The target is sulfur reduction protein DsrE, and the binder is a nanobody; residues are numbered sequentially along each chain shown.

Target sequence: MSDLKLVLHVSEADRWHAALGNLVNLTALDDVPDVRVVANGSAVYVLQGEHDQLSHMAKAAAKGVVFQVCQNSLKAHDIPEKALPEWAATVPNGVLALAEAQQGGFAYIKP

Starting nanobody: QVQLVESGGGLVQAGGSLRLSCAASGSLSSNYRMGWYRQAPGKQRDFLAVIWLSGSAVYADSVKGRFTISRDNAKNTAYLQMNSLKVEDTAVYYCAAREITPEGLQYWGQGTQVTVSS

Predicted complex (target, then binder):
Amino acid sequence: MSDLKLVLHVSEADRWHAALGNLVNLTALDDVPDVRVVANGSAVYVLQGEHDQLSHMAKAAAKGVVFQVCQNSLKAHDIPEKALPEWAATVPNGVLALAEAQQGGFAYIKP
Amino acid sequence: QVQLVESGGGLVQAGGSLRLSCAASGSLSSNYRMGWYRQAPGKQRDFLAVIWLSGSAVYADSVKGRFTISRDNAKNTAYLQMNSLKVEDTAVYYCAAREITPEGLQYWGQGTQVTVSS
């Protein structure tokens, strides 16, 4: 199980509650899988400011979850990259990041 | 290549304090987080604390209030101040650094033993 690699795709702002529940459970495992989160679409709105869900994401990031944020989605919503939390990285295209992760053996999960 | 070297481990009595250091060297990106983990015999590696470049930190509930993480960015060094130590804190303590990039590469130190005696 330690060889499992998961990529969670969050494309809608209202799906973060389910994604965060998944991240809590995954990071509590004895043998935590390699987990990425790709955020695109309206999900990127949640990745700014200060609020409880962002604090929970920070805890997941502290436990090794990699957050990738689609640059095209940020541009489409007029969100500057500097508005993102310091633990998040950007990718040029979220759909390509998902495809590349799956080519690299990540299982695709849509919460 | 990135190297992490822990120091400051040892034997301490319950109720005592220790300060761990972790010096990072090599080809790290300009933005990386540093963290501390531990592994007791027969158990999985547990998250303790991480600190980002800004100095913002996140702690595991089990050590919140007793352990403090800090960093000196000029020296690429993170510290873990451990107070009010308990026998249950006995473990090998590992330093980690993770680059804030799309690949999110993580590097581990060799570990330092902390033994808390009653």
């Amino acid at each position: 199980m330690s060889d499992l690699k998961l990529v969670l795709h969050v494309s809608e702002a209202d799906r973060w509650h389910a994604a965060l529940g998944n991240l809590v459970n995954l990071t509590a495992l004895d043998d935590v899988p390699d987990v990425r989160v790709v955020a695109n679409g309206s999900a990127v709105y949640v990745l700014q400011g200060e609020h409880d869900q962002l604090s929970h994401m920070a805890k997941a990031a502290a436990k090794g979850v990699v957050f990738q944020v689609c640059q095209n989605s940020l541009k489409a919503h007029d969100i500057p990259e500097k508005a993102l939390p310091e633990w998040a990285a950007t990718v040029p295209n979220g759909v390509l990041a998902l495809a590349e992760a799956q080519q690299g053996g990540f299982a695709y999960i849509k919460p | 290549q990135v190297q992490l070297v822990e120091s400051g481990g040892g034997l301490v009595q319950a109720g005592g304090s220790l300060r761990l250091s972790c010096a990072a060297s090599g080809s790290l990106s300009s933005n990386y987080r540093m963290g501390w983990y531990r592994q007791a015999p027969g158990k999985q590696r547990d998250f303790l604390a991480v600190i980002w470049l800004s100095g913002s930190a996140v702690y595991a509930d089990s050590v919140k209030g007793r352990f403090t993480i800090s960093r000196d960015n000029a020296k690429n060094t993170a510290y873990l101040q451990m107070n009010s130590l308990k026998v249950e804190d006995t473990a090998v303590y590992y330093c980690a650094a993770r680059e804030i990039t799309p690949e999110g590469l993580q590097y581990w130190g060799q570990g330092t033993q902390v033994t808390v005696s009653s």

Every structure and binding outcome below was generated by a structure prediction model; none was measured in a laboratory.

## V to N at position 50

True or false: with V to N at position 50, in CDR2, the binder no longer binds the target as well as the template, here the starting nanobody.

Prediction: True; it binds less well. Neither version is modelled in a pose clear enough to read contacts from, so the reason must stay general. Valine is greasy and asparagine is polar, and the loss would make sense if this position prefers a water-avoiding side chain. The template keeps V50.

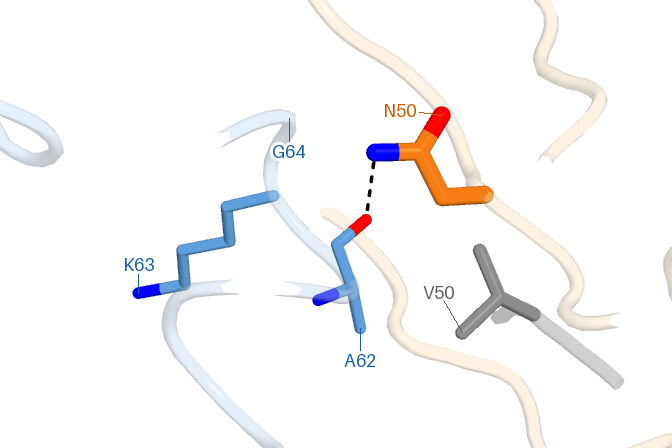
Close-up of V to N at position 50, with the old side chain in gray, the new one in orange, and target residues A62, K63 and G64 in blue. Here and below, any dashes link polar atoms that lie close in one sampled model; some don't hold up in repeat predictions, and the text doesn't count them.

## W to F at position 52

Is the mutant with W to F at position 52, also in CDR2, worse at binding than the template?

Prediction: Yes, worse. Both side chains are aromatic, but phenylalanine is smaller and lacks tryptophan's ring nitrogen. The likely cost is lost surface for packing, although no reliable pose is available on either side of the edit to confirm it. W52 stays.

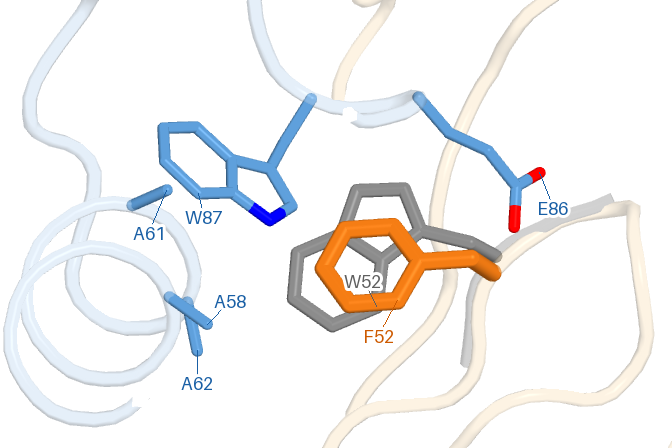
Close-up of W to F at position 52, with target residues A58, A61, A62, E86 and W87.

## G to R at position 104

Does G to R at position 104, in CDR3, weaken or strengthen the association of the binder with the target?

Prediction: Weakens it. Glycine has no side chain, while arginine brings a long, positively charged one. A plausible inference is that the loop has little room for the addition. The model settles on no firm pose for either version, so the contacts cannot test that idea. G104 stays.

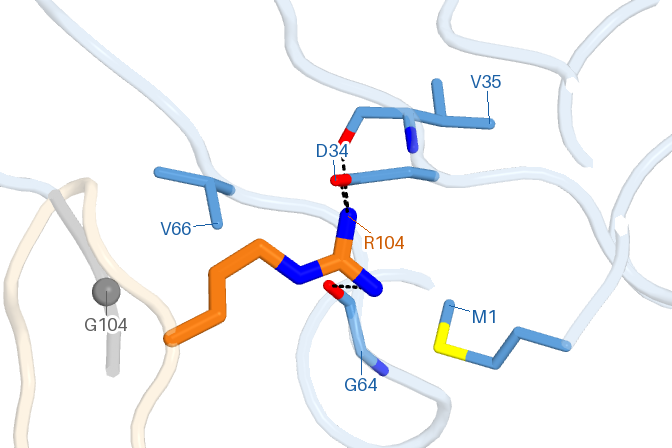
Close-up of G to R at position 104, with target residues M1, D34, V35, G64 and V66.

## R to K at position 98

Could you give a best estimate of whether R to K at position 98, in CDR3, strengthens, weakens or preserves binding to the target?

Prediction: Weakens, by this estimate. The positive charge survives the edit, so charge alone does not account for the loss. What changes is the shape of the charged group and its capacity for hydrogen bonds, which may matter here. Again, there is no trustworthy pose before or after. The template keeps R98.

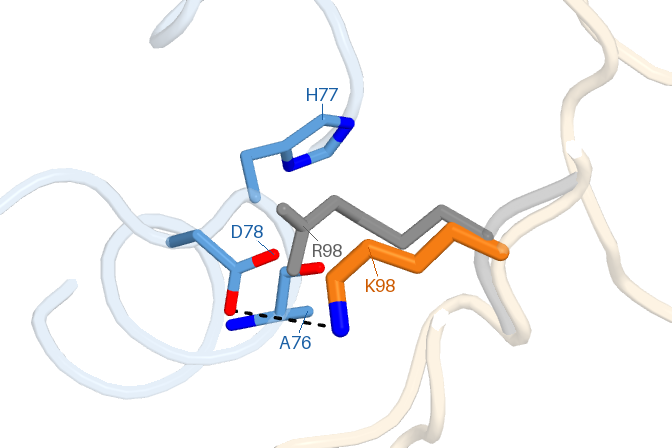
Close-up of R to K at position 98, with the old binder laid onto the new pose and target residues A76, H77 and D78.

## S to G at position 54

True or false: with S to G at position 54, in CDR2, the binder no longer binds the target as well as the template.

Prediction: False; it binds about as well. The edit removes a small hydroxyl group, and the predicted binding hardly notices. Perhaps the serine side chain contributes little in this template, but with no dependable pose that remains a guess. A tie does not replace the template, so S54 stays.

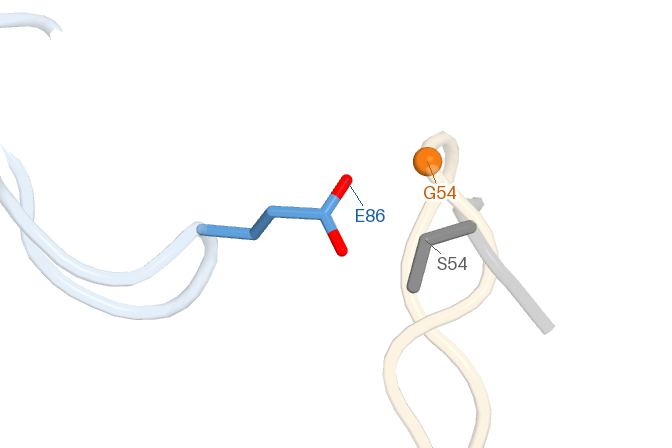
Close-up of S to G at position 54, with target residue E86.

## T to I at position 101

Is the mutant with T to I at position 101, in CDR3, worse at binding than the template?

Prediction: Yes, worse. The two side chains are both branched, but isoleucine is larger and gives up threonine's hydroxyl. Either difference could be responsible, and the modelled structures, uncertain in both cases, do not say which. T101 stays.

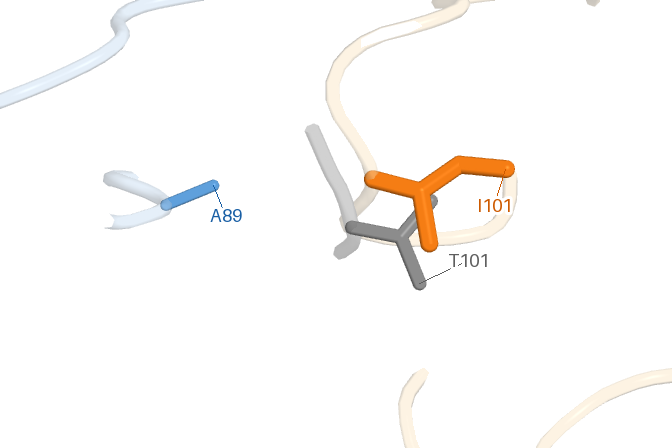
Close-up of T to I at position 101, with target residue A89.

## L to I at position 53

Does L to I at position 53, in CDR2, weaken or strengthen the association of the binder with the target?

Prediction: Does neither. Leucine and isoleucine are equally greasy and nearly the same size, so a near tie is easy to accept. It suggests that the exact branching of a greasy side chain matters little here, though no clear contacts are available as support. L53 stays.

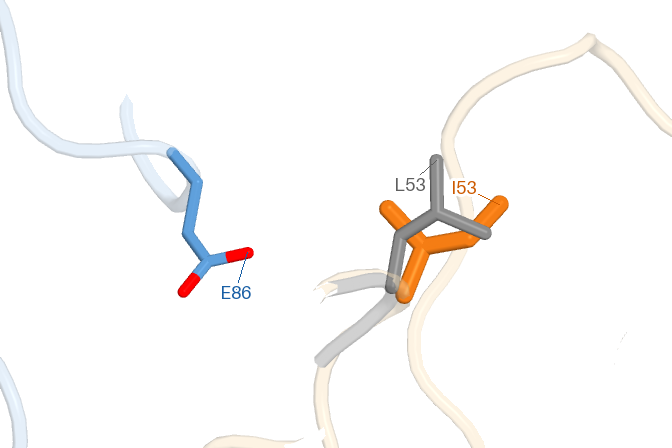
Close-up of L to I at position 53, with target residue E86.

## R to P at position 98

Could you give a best estimate of whether R to P at position 98 in CDR3 strengthens, weakens or preserves binding to the target?

Prediction: Weakens, by this estimate. Proline stiffens the backbone and has no side-chain group for hydrogen bonding. Losing that polar ability is one reasonable explanation, but neither version has a pose firm enough to show what was lost. R98 stays.

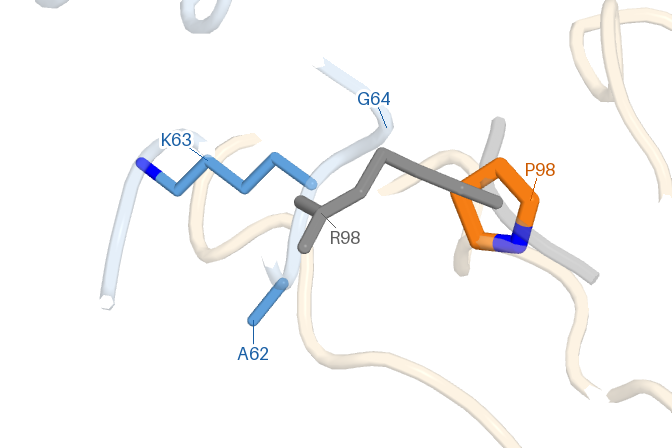
Close-up of R to P at position 98, with the old binder laid onto the new pose and target residues A62, K63 and G64.

## I to Y at position 100

True or false: with I to Y at position 100, in CDR3, the binder no longer binds the target as well as the template.

Prediction: True; it binds less well. A compact, greasy side chain gives way to a larger aromatic one carrying a hydroxyl. The site may not accommodate that shape, but the unclear poses leave this as inference. I100 stays.

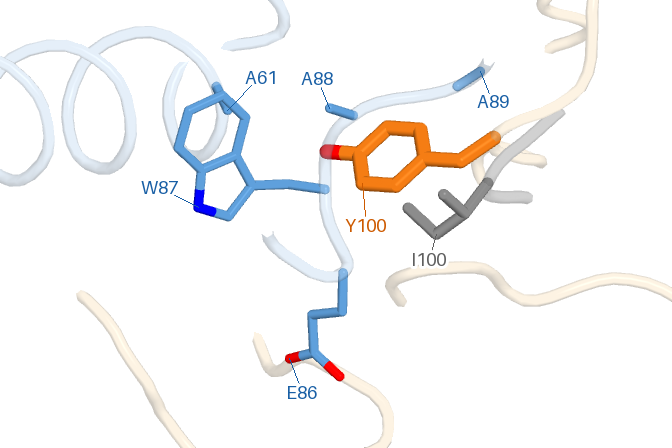
Close-up of I to Y at position 100, with target residues A61, E86, W87, A88 and A89.

## L to K at position 53

Is the mutant with L to K at position 53 in CDR2 worse at binding than the template?

Prediction: No, it's better. Now a contact can be read: K53 lightly touches the target's E86. Lysine is positive and glutamate negative, so attraction between opposite charges probably helps, even if the touch itself is faint. L53 had no readable contact for comparison. This edit is carried forward, and the template now has K53.

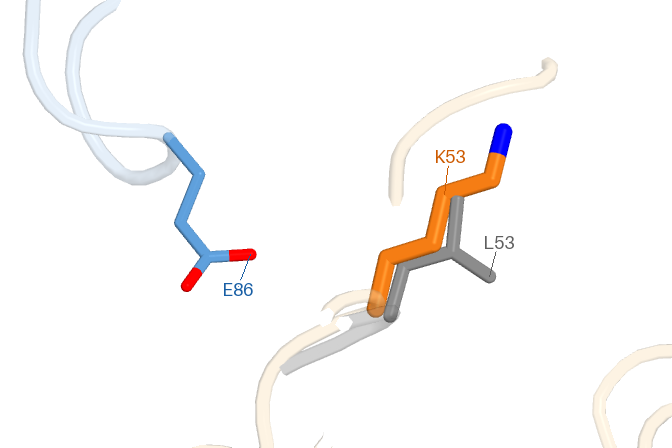
Close-up of L to K at position 53, with target residue E86.

## K to Y at position 53

Does K to Y at position 53, made in the new template, weaken or strengthen the association of the binder with the target?

Prediction: Weakens it, by a large margin. K53's light contact with E86 disappears along with any clear pose. Tyrosine is bulky and carries no positive charge, so it cannot offer the acidic E86 the same attraction. K53 stays.

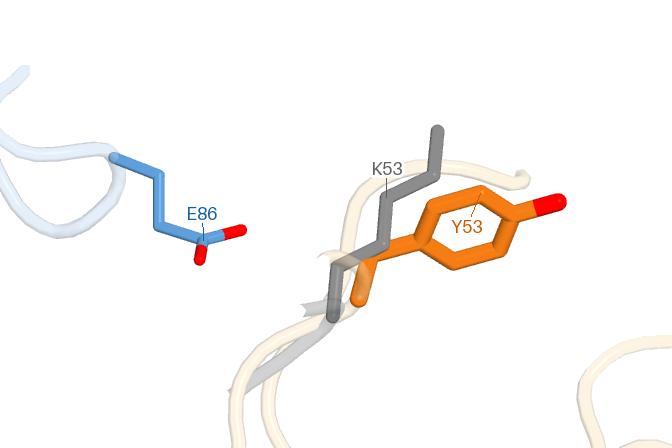
Close-up of K to Y at position 53, with target residue E86.

## R to Q at position 98

Could you give a best estimate of whether R to Q at position 98 in CDR3 strengthens, weakens or preserves binding to the target?

Prediction: Strengthens, by this estimate, and by a wide margin. R98 rests against the target's G64. Q98 keeps that packing and adds a hydrogen bond from its side chain to G64's backbone. Elsewhere, the binder's W52 gains packing on A58, and its V58 on K59. An uncharged, polar side chain of this length seems to suit the spot. The template now has Q98 as well as K53.

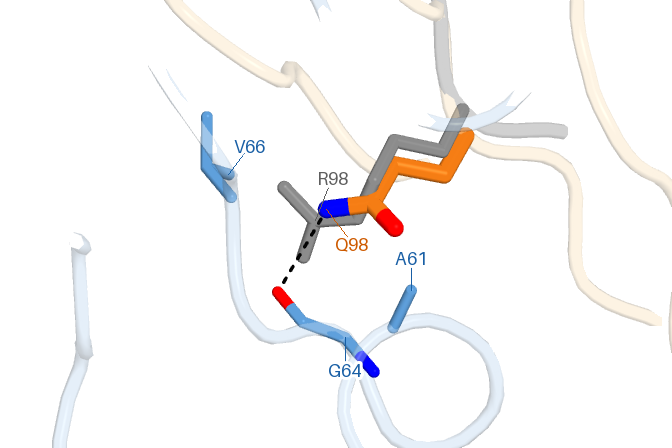
Close-up of R to Q at position 98, with target residues A61, G64 and V66.

## G to D at position 104

True or false: with G to D at position 104 in CDR3, the binder no longer binds the target as well as the template.

Prediction: True; it binds far less well. In the template, G104 just grazes the target's V66; with D104 no clear pose remains. Aspartate puts a charged side chain beside a greasy residue, an unfavorable pairing that may explain the drop. G104 stays.

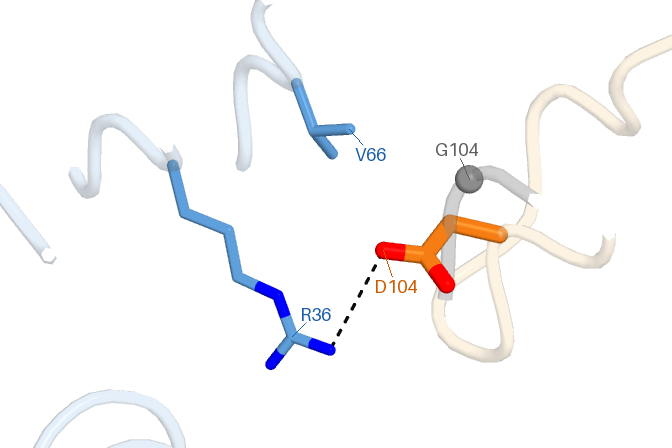
Close-up of G to D at position 104, with target residues R36 and V66.

## Q to H at position 98

Is the mutant with Q to H at position 98 in CDR3 worse at binding than the template?

Prediction: Yes, far worse. Q98's hydrogen bond to the backbone of G64, and its packing there, are no longer seen, because the model finds no clear pose. Histidine can also form hydrogen bonds, so polarity alone is not enough; its rigid ring may fit less well than glutamine's flexible chain. Q98 stays.

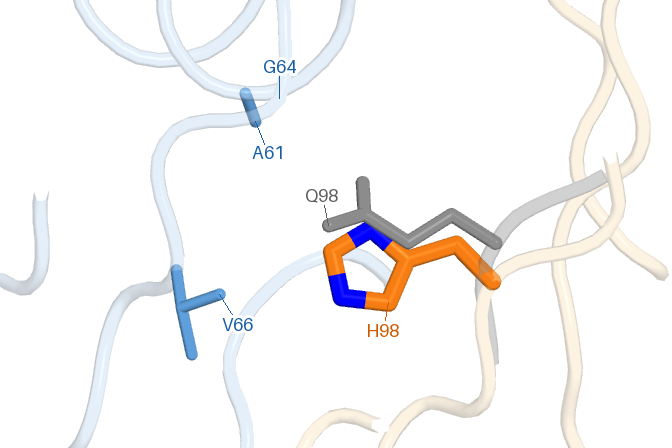
Close-up of Q to H at position 98, with target residues A61, G64 and V66.

## R to Q at position 33

Does R to Q at position 33, in CDR1, weaken or strengthen the association of the binder with the target?

Prediction: Strengthens it, by a large margin. The contacts do not explain why. Both R33 and Q33 use the side chain to hydrogen-bond to the backbone of the target's A61, and the binder's W52 even loses its packing on A61. Glutamine is shorter and uncharged, so removing a positive charge may help, but that is only a possibility. The template now has Q33, K53 and Q98.

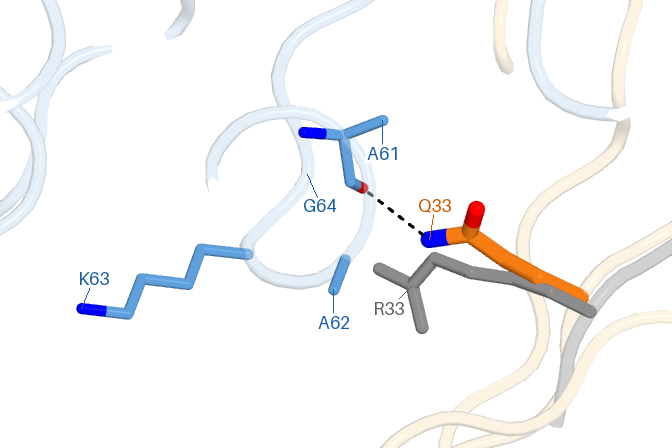
Close-up of R to Q at position 33, with target residues A61, A62, K63 and G64.

## I to F at position 100

Could you give a best estimate of whether I to F at position 100 in CDR3 strengthens, weakens or preserves binding to the target?

Prediction: Weakens, by this estimate, and severely. I100 packs against the target's E86, W87 and A88. F100 still packs on E86 and W87 but loses A88. Phenylalanine is greasy too, so the likelier problem is the size and flatness of its ring. I100 stays.

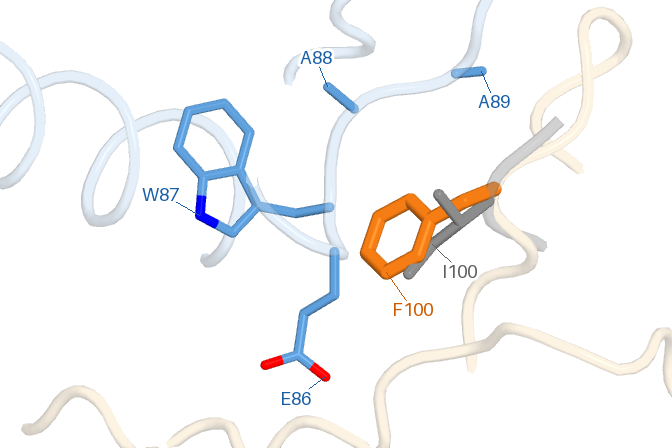
Close-up of I to F at position 100, with target residues E86, W87, A88 and A89.

## The best design and what the target wants

The best design carries three edits to the starting nanobody: R to Q at position 33, L to K at position 53, and R to Q at position 98. It is predicted to bind far better than the start, in a confidently modelled pose.

Final nanobody: QVQLVESGGGLVQAGGSLRLSCAASGSLSSNYQMGWYRQAPGKQRDFLAVIWKSGSAVYADSVKGRFTISRDNAKNTAYLQMNSLKVEDTAVYYCAAQEITPEGLQYWGQGTQVTVSS

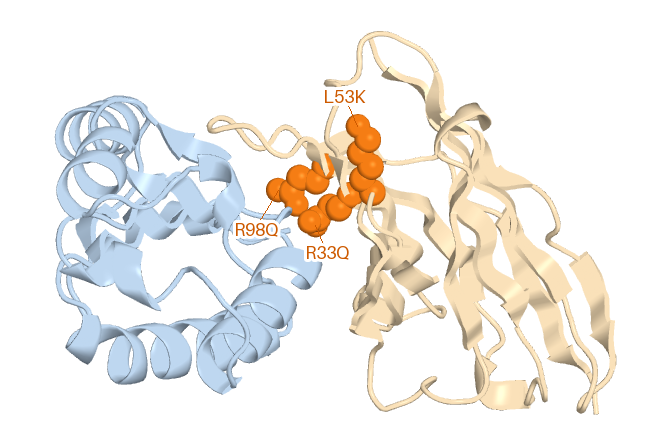
The whole final complex, with the target in pale blue, the binder in pale orange, and the side chains that differ from the start as orange spheres.

The predictions favor a greasy center with polar contacts around it. V50 packs on the target's A62, and W52 on A58, A62, E86 and W87; a polar residue at 50 or a smaller ring at 52 is expected to cost binding. I100 covers E86, W87 and A88, and both aromatic replacements do worse, so a compact aliphatic side chain looks best.

Position 98 favors glutamine, which hydrogen-bonds to the backbone of G64; arginine, lysine, proline and histidine all fare worse, though not all in the same template. Glutamine at 33 reaches the backbone of A61, but its advantage over arginine remains unexplained. Lysine at 53 probably benefits from the negative charge of E86, though its contact is faint; tyrosine is best avoided there.

S54 hydrogen-bonds to E86 through both backbone and side chain in the final pose, yet glycine did about as well in the starting nanobody, so the side chain's value is unsettled. Position 104 should stay glycine, since both charged replacements are predicted to hurt. T101 is also best kept, for reasons the contacts do not show.

Other modelled contacts, from N31 to the backbone of E86, F47 to A62 and K63, V58 to K59 and A62, and P102 to Q68 and V91, were never varied, so their importance is untested.